The surface that this minibinder covered on Mll5951, a protein from Alphaproteobacteria, was made of a helix, the strands beside it and several loops. It offered hydrophobic and aromatic side chains among many acidic ones.

Target sequence: MIETLESNHPSAYSLTMPFARKLILHVPVSDETLLDGFVEQCLNDGVSLVAVVGPGCARVEDIIDEIVVGDGSDETRFISTTSHPDEPFEDVLNMARAWEFERGDPVEEVRL

Starting binder: MLIEEIEYSIPSKDGSKTYRASQTVEFDEESGLYLVTIIITDEDGNELEYEEEFFSEKIALTFIDMLEKRAKKNASMVISKLEEQVELRNQ

Computed backbone of the complex, before any changes:
């Protein structure tokens, strides 16, 4: 179920917007084959952090790390990742807000 | 109450300077929050100080551990943020 970008705005405009620089990715994901495209979009949009929350988040984080690295030949591919199986969501959100000392960068929640 | 303290050194990009980093997690019994303090100091005594509060000890420790690893892997980012703060203060 895709809920995040349609709460109170015309949904036709949301699919092509770049991600914010800091993301919280909620698991479970509906289809893990989407993770390749998700990571490539994150790299293209300049995402600096992906914090993964929900059941099985550590596995999804590992998959994301693997996609970011690829074959290891491209050092410009860089995203910091974390997983938070037990922490309160408010804490994860505050950590993402504080990431890299710049609280003005927005945090976006993503559900795939 | 002091929960954790991490101290380490970060060499500058060209190796001509060394920055010191001190990261602490303290528990404030009055508020029930974990205070994270991060101080990075250059050799001239200029400081970057950052503070943040968390409800959970675990995420506070995760935050300072990740920042230490980030700084050791990408020192230029941390140094650039420190230098920006120093420059803003001198204006």
């Amino acid at each position: 179920m895709i809920e995040t970008l349609e709460s109170n705005h015309p949904s036709a405009y949301s699919l092509t917007m770049p991600f914010a620089r800091k993301l919280i990715l909620h698991v479970p994901v509906s289809d893990e084959t989407l993770l390749d495209g998700f990571v490539e979009q994150c790299l293209n949009d300049g995402v600096s952090l992906v914090a993964v929350v929900g059941p099985g988040c550590a596995r999804v984080e590992d998959i994301i790390d693997e996609i970011v690295v690829g074959d290891g030949s491209d050092e410009t591919r860089f995203i910091s990742t974390t997983s938070h199986p037990d922490e309160p969501f408010e804490d994860v959100l505050n950590m993402a807000r504080a990431w890299e000392f710049e609280r003005g960068d927005p945090v976006e929640e993503v559900r795939l | 109450m002091l929960i954790e303290e991490i101290e380490y050194s970060i060499p500058s990009k060209d190796g001509s300077k060394t920055y010191r980093a001190s990261q602490t997690v303290e528990f404030d019994e009055e508020s029930g929050l974990y205070l994270v303090t991060i101080i990075i100091t250059d050799e001239d005594g200029n400081e970057l100080e950052y503070e943040e509060e968390f409800f959970s000890e675990k995420i506070a420790l995760t935050f300072i551990d990740m920042l230490e690893k980030r700084a050791k892997k990408n020192a230029s980012m941390v140094i650039s943020k420190l230098e920006e703060q120093v420059e803003l203060r001198n204006q």

At the outset, the binder's fourth strand and the following loop lay against target D91, N94, M95 and A98. Its first helix ran from target E87 past W99 to F78, and its second helix met the target loop carrying F101 and E102. All structures here were computed, and each change in binding reflects how a prediction model rated the variant's interface, with nothing measured. Each step mutated the current lead, the best binder up to that point.

## Step 1: L67V

L67V ranked lower than the starting design and was dropped. In the binder's first helix, L67 had rested against target F101, and with valine the model could not place the binder reliably. The shorter, branched side chain may have supported the packing less well in this setting.

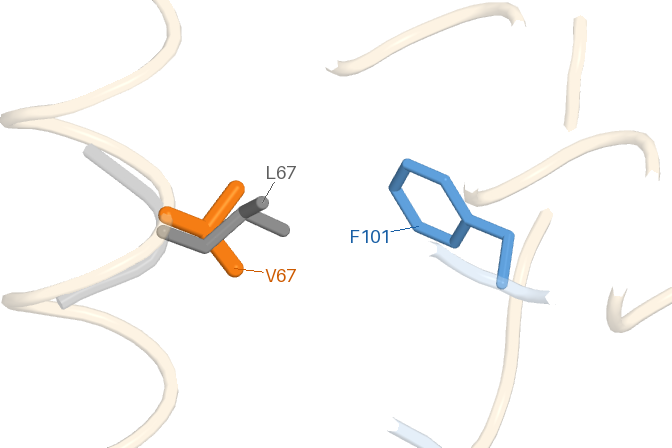
L67V overlaid on the earlier pose near target F101, with the old side chain gray, the new one orange and the target blue. The close-ups each come from a single predicted structure, whose polar contacts are dashed; a bond that most other predictions lack is treated as absent in the text.

## Step 2: F54S+F55Y+R70L

The predicted effect of F54S+F55Y+R70L was negative, and no dependable complex emerged. Binder F54 had covered target D91, N94 and M95, with F55 alongside at E90 and D91. Binder R70 had lain on target F78 and W99 while pairing with E100. Losing an aromatic ring and a salt bridge could both have mattered.

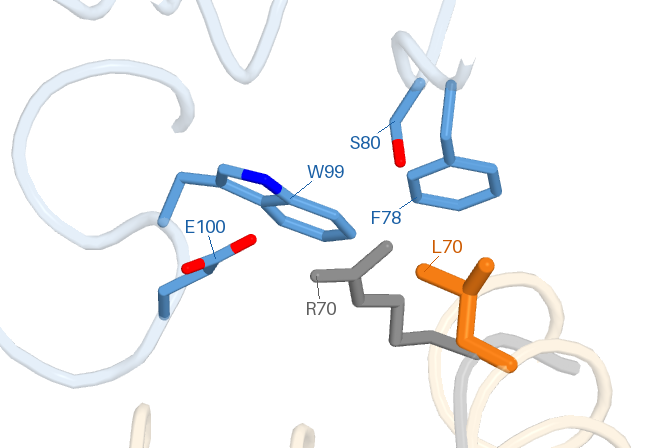
R70L overlaid on the earlier pose, with target F78, W99 and E100.

## Step 3: E52Y+I59R+F63M

E52Y+I59R+F63M ranked lower, with the binder's position uncertain. Binder E52 had formed a salt bridge with target R103 and, like F63, touched target A98. Binder I59 had nestled among target H84, E87, D91, V92 and M95. A long, charged arginine plausibly fitted that partly hydrophobic site poorly, though it was not tested alone.

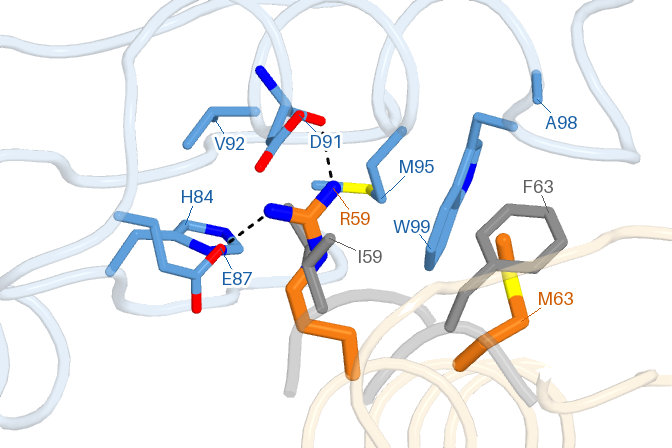
I59R and F63M near target H84, V92, M95 and A98.

## Step 4: Y50R+F55Y+K81T

Y50R+F55Y+K81T left the ranking about the same, so the starting design remained the current lead. In the fourth strand, R50 kept tyrosine's contact with target F101 and hydrogen-bonded to its backbone, but approached the like charge of target R103. Binder Y55 retained the backbone hydrogen bond to target D91, while T81 gave up lysine's salt bridge and only grazed target E102. Gains and losses may have cancelled.

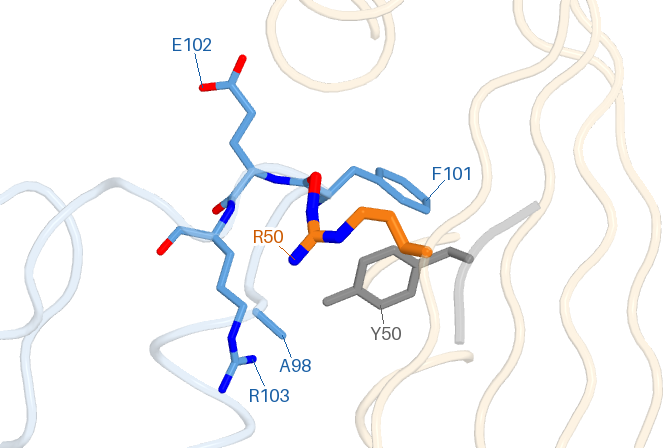
Y50R beside target F101 and R103.

## Step 5: K58E+F63M

With K58E+F63M, the design ranked lower and had no trustworthy placement. In the first helix, K58 had touched target E87, and F63 target A98. Setting one acid beside another was a possible cost, as was trading a rigid ring for flexible methionine.

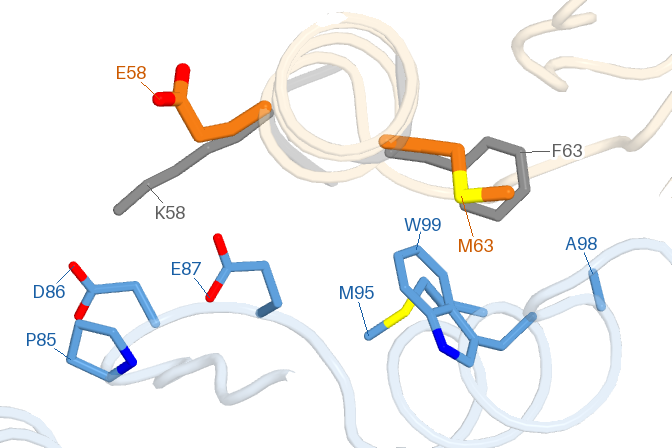
F63M and K58E overlaid on the earlier pose, with target D86, E87, A98 and W99.

## Step 6: E52Y+E53Y+M66Y

Three tyrosines, E52Y+E53Y+M66Y, had a negative predicted effect. Binder E52 had paired with target R103, the backbone of E53 had hydrogen-bonded to target N94, and M66 had sat against target T82 and W99. The new complex was too uncertain to read, leaving lost charge pairing and crowding as conjectures.

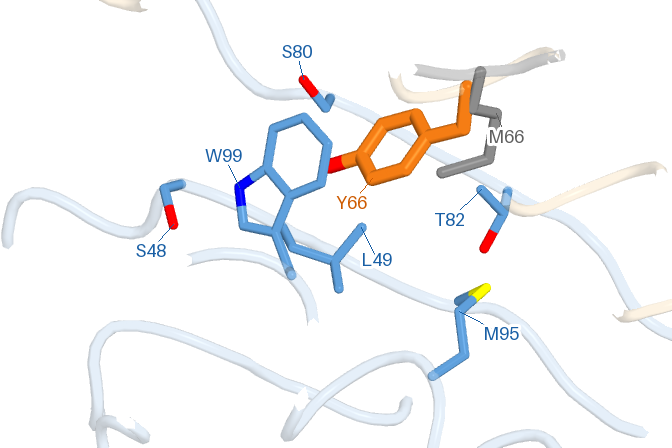
M66Y among target L49, T82, M95 and W99.

## Step 7: Y50L+F54W+F55Y

Y50L+F54W+F55Y ranked below the current lead and yielded no reliable arrangement. Binder Y50 had met target F101, while F54 and F55 had lined the target around D91. Leucine may have offered too little surface, or tryptophan too much bulk. F55Y had been tolerated in step 4, making it a less likely cause.

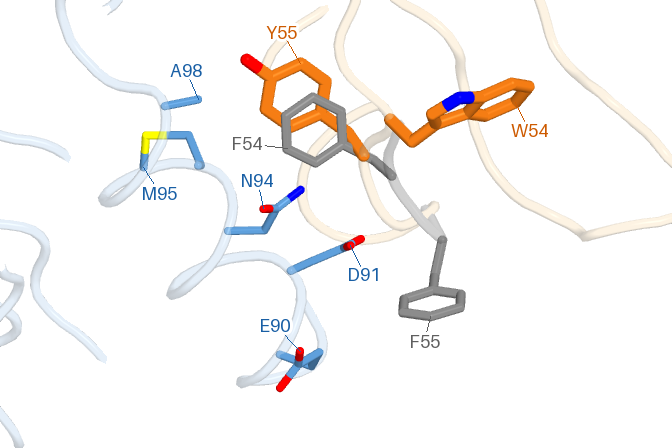
F55Y and F54W overlaid on the earlier pose, with target E90, D91, N94 and M95.

## Step 8: F55N

F55N ranked higher and became the current lead. In the binder loop before the first helix, phenylalanine had leaned on two target acids, E90 and D91, with a backbone hydrogen bond to the latter. Asparagine hydrogen-bonded to D91 without that hydrophobic ring, which probably suited the polar edge better. Elsewhere, binder T62 gained contact with target T82, and binder M66 with target M95.

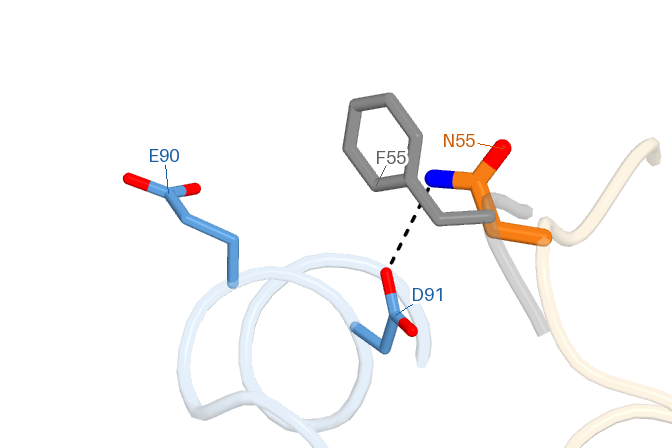
F55N beside target E90 and D91.

## Step 9: F63Q

The predicted effect of F63Q was strongly negative. From the first helix, the ring had pressed against target A98 and W99, and without it the model found no convincing complex. This single mutation suggested that the patch needed a hydrophobic partner, which a polar amide could not supply.

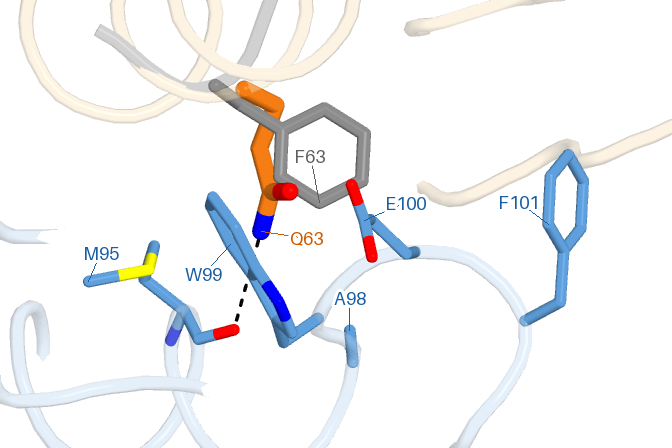
F63Q facing target A98, W99 and F101.

## Step 10: M66H+R70N+K81Y

M66H+R70N+K81Y ranked far lower, leaving the binder's placement unresolved. Binder M66 had reached target L49, S80, T82, M95 and W99, while R70 and K81 had formed salt bridges with target E100 and E102. Removing both charges while putting polar histidine in a largely hydrophobic site offered several possible explanations.

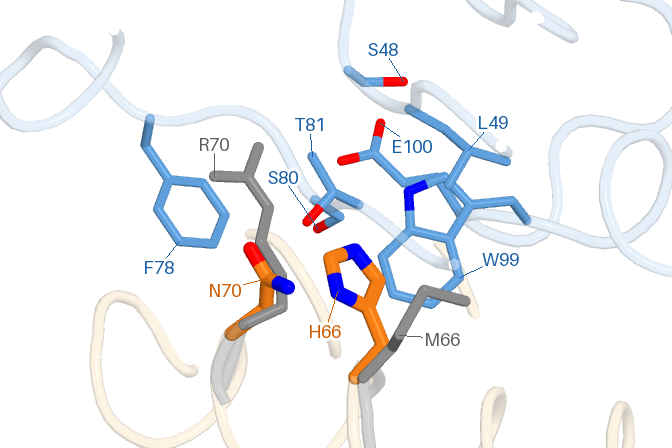
M66H and R70N overlaid on the earlier pose, with target L49, F78, W99 and E100.

## Step 11: M66L+L67V

For M66L+L67V the predicted effect was positive, and both mutations joined F55N in the current lead. Binder L66 kept target T82, M95 and W99 but no longer reached L49 or S80. Binder V67 kept target F101 and let go of W99, while binder T62 gained target M95.

Alone, L67V had ranked lower in step 1, so its effect apparently depended on M66L, F55N or both. The compact pair may have seated the helix better, or leucine may simply have outweighed a cost of valine.

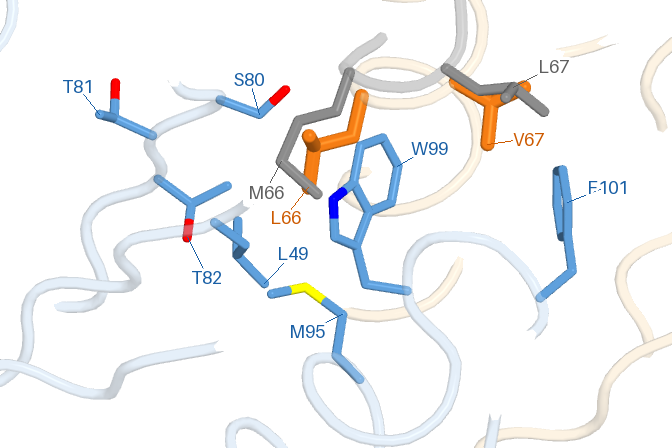
M66L and L67V against target T82, M95, W99 and F101.

## Step 12: K58E+R70Y

K58E+R70Y ranked lower. Binder K58 had made a salt bridge with target D86, whereas glutamate lost it and sat near the like charge of target E87. Binder Y70 preserved the packing with target F78 and W99, but replaced the salt bridge to E100 with a hydrogen bond. With the packing retained, poorer charge matching seemed the likely cause.

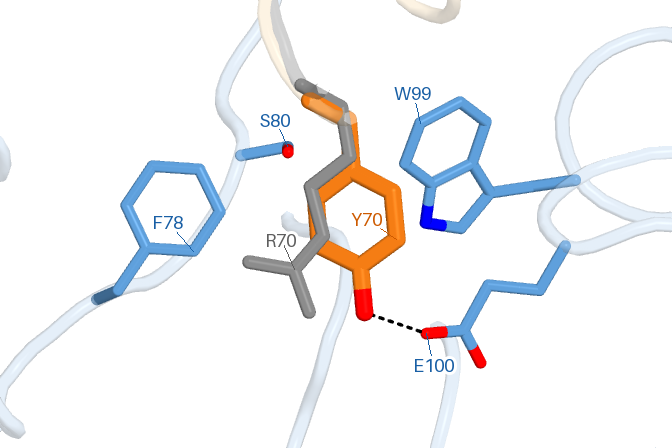
R70Y with target F78, W99 and E100.

## Step 13: Y50V+K73D

The pair Y50V+K73D had a negative predicted effect. Valine lost tyrosine's contact with target F101, while D73, in the first helix, still touched target F78. Other binder contacts disappeared too: I38 with target F101, L66 with target M95, and the R70 salt bridge to target E100. Either the smaller side chain or the reversed charge may have shifted the interface.

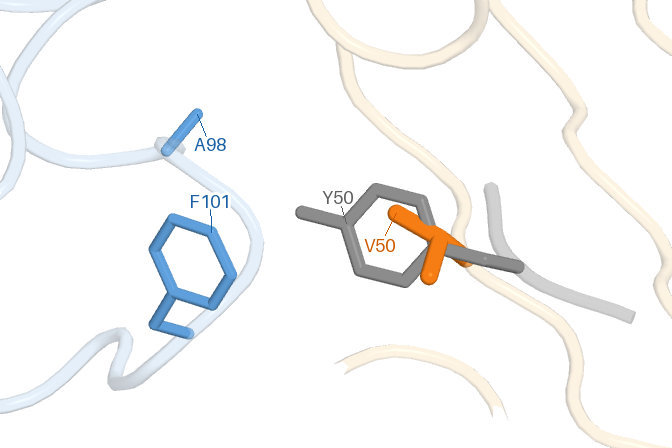
Y50V near target A98 and F101.

## Step 14: Q85E

Q85E ranked about level with the current lead and was not kept. In the second helix, glutamate still lay against target F101 but lost glutamine's hydrogen bond to its backbone, and binder R89 came near target R103. That hydrogen bond appeared dispensable.

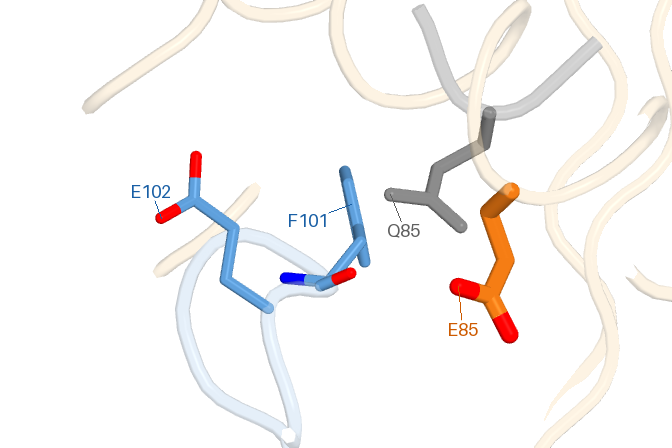
Q85E beside target F101 and E102.

## Step 15: E4K

The predicted effect of E4K was neutral, and the current lead stood. Neither side chain at this first-strand position made lasting contact with the target. Binder K73 gained a hydrogen bond to the backbone of target E75, without evident benefit.

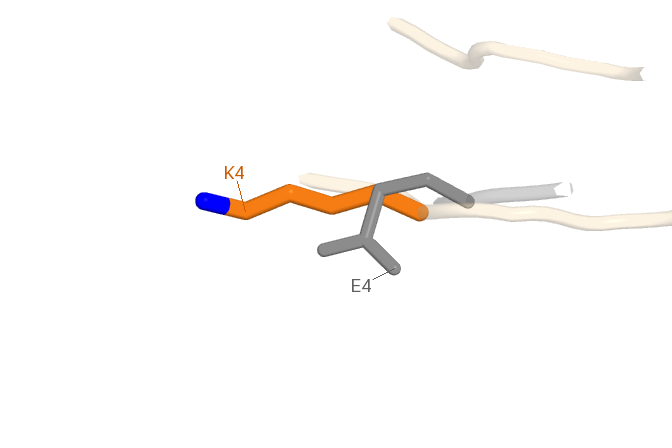
E4K, with no target residue close enough to draw.

## Step 16: N55D

N55D ranked far lower, and the model no longer settled on a complex. Binder N55 by then only brushed target D91, yet a replacement of almost the same shape was costly. The likely reason was repulsion between aspartate and that acidic stretch of the target. Even a light contact could evidently be sensitive to charge.

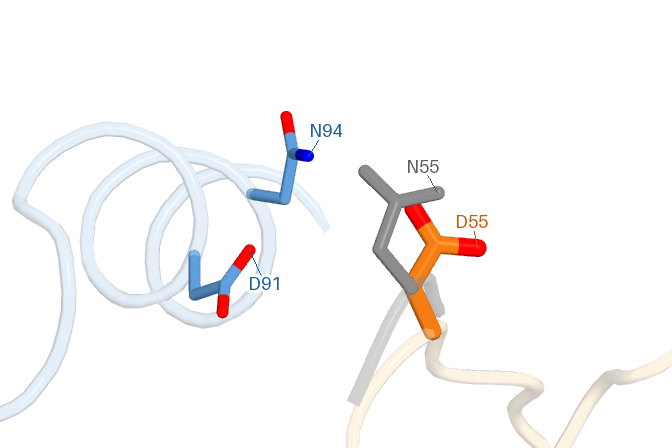
N55D near target D91 and N94.

## Step 17: E52H+I59Y+L82V

E52H+I59Y+L82V had a strongly negative predicted effect, with no credible placement. Binder E52 had paired with target R103, I59 had fitted against target E87, D91, V92 and M95, and L82 had reached target F101 from the second helix. A lost salt bridge, a crowded site and a shortened contact could each have contributed.

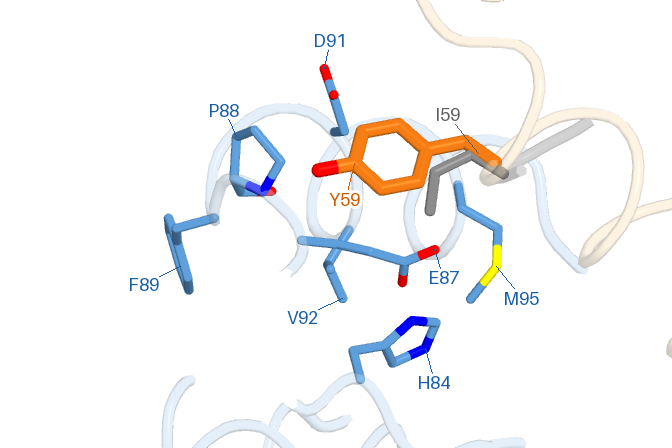
I59Y overlaid on the earlier pose, among target E87, D91, V92 and M95.

## Step 18: F54V+L82E+E84N

F54V+L82E+E84N ranked far below the current lead, and its docking was uncertain. Binder F54 had covered target N94, M95 and A98, and L82 had touched target F101. Shrinking one and charging the other probably outweighed any relief from removing binder E84 from beside target E102.

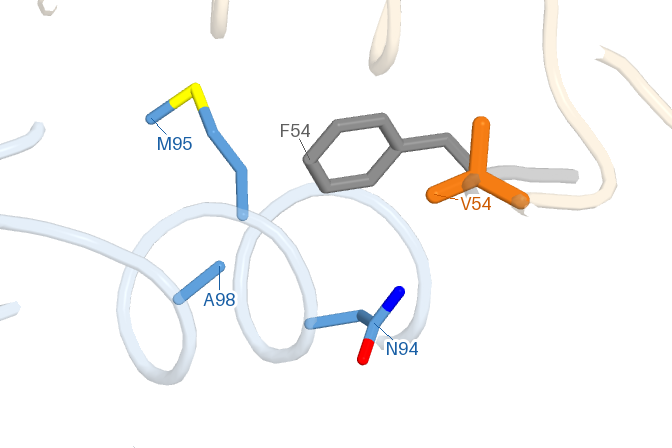
F54V overlaid on the earlier pose, with target N94, M95 and A98.

## Step 19: E26D+R70K+E84K

E26D+R70K+E84K ranked higher, and all three mutations were kept. In the second helix, K84 turned a like-charge encounter with target E102 into a salt bridge. Binder K70 preserved arginine's packing with target F78 and W99 and its salt bridge to E100. Position 26, in the second strand, had no stable target contact before or after. The charge reversal was the most plausible source of the gain, although no variant isolated it.

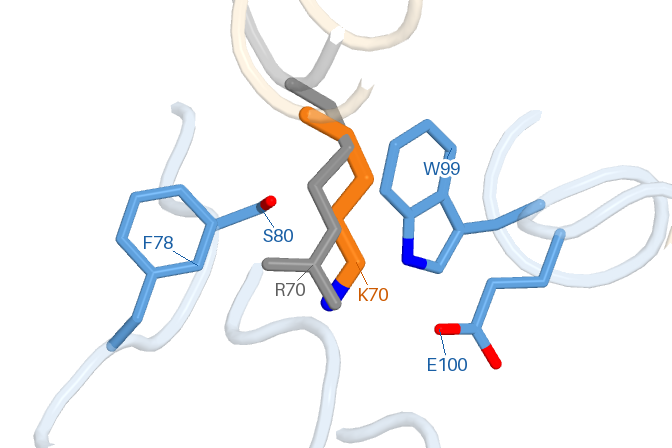
R70K with target F78, W99 and E100.

## What the target wanted

The best design overall carried E26D+F55N+M66L+L67V+R70K+E84K. It ranked far higher than the start, with a confidently predicted interface.

Final binder: MLIEEIEYSIPSKDGSKTYRASQTVDFDEESGLYLVTIIITDEDGNELEYEEEFNSEKIALTFIDLVEKKAKKNASMVISKLEKQVELRNQ

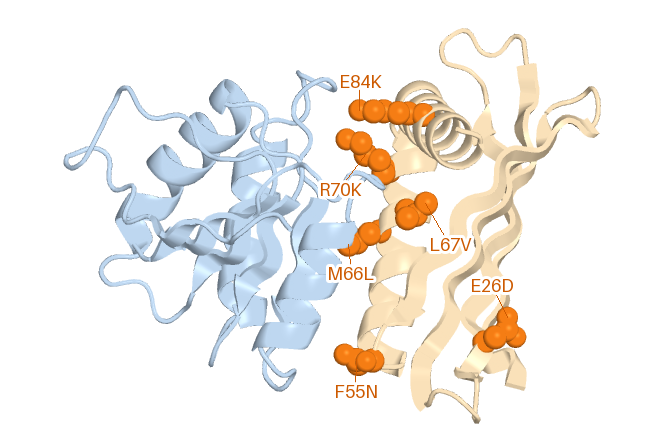
The whole final complex, with the target pale blue, the binder pale orange and the side chains changed from the start as orange spheres.

The predictions favored a hydrophobic center, with binder F54, I59, F63 and L66, helped by T62, covering the target around T82, V92, M95, A98 and W99. That meant phenylalanine at 54 and 63, and compact aliphatic side chains at 59 and 66. Target F101 formed a second anchor, surrounded by binder residues including I38, Y50, V67, V78 and L82, though valine at 67 was favored only in company with N55 and L66.

Around that center, the predictions favored a small, neutral, polar residue at binder position 55 and complementary charges: binder K58 near target D86 and E87, K70 at target E100, K84 at target E102, and E52 at target R103. The clearest things to avoid were a polar amide at binder position 63 and an acid at 55. Combined mutations also argued, less directly, against an acid at 58, bulky residues at 59, smaller ones at 54, replacing leucine at 82, and giving up the positive charge at 70.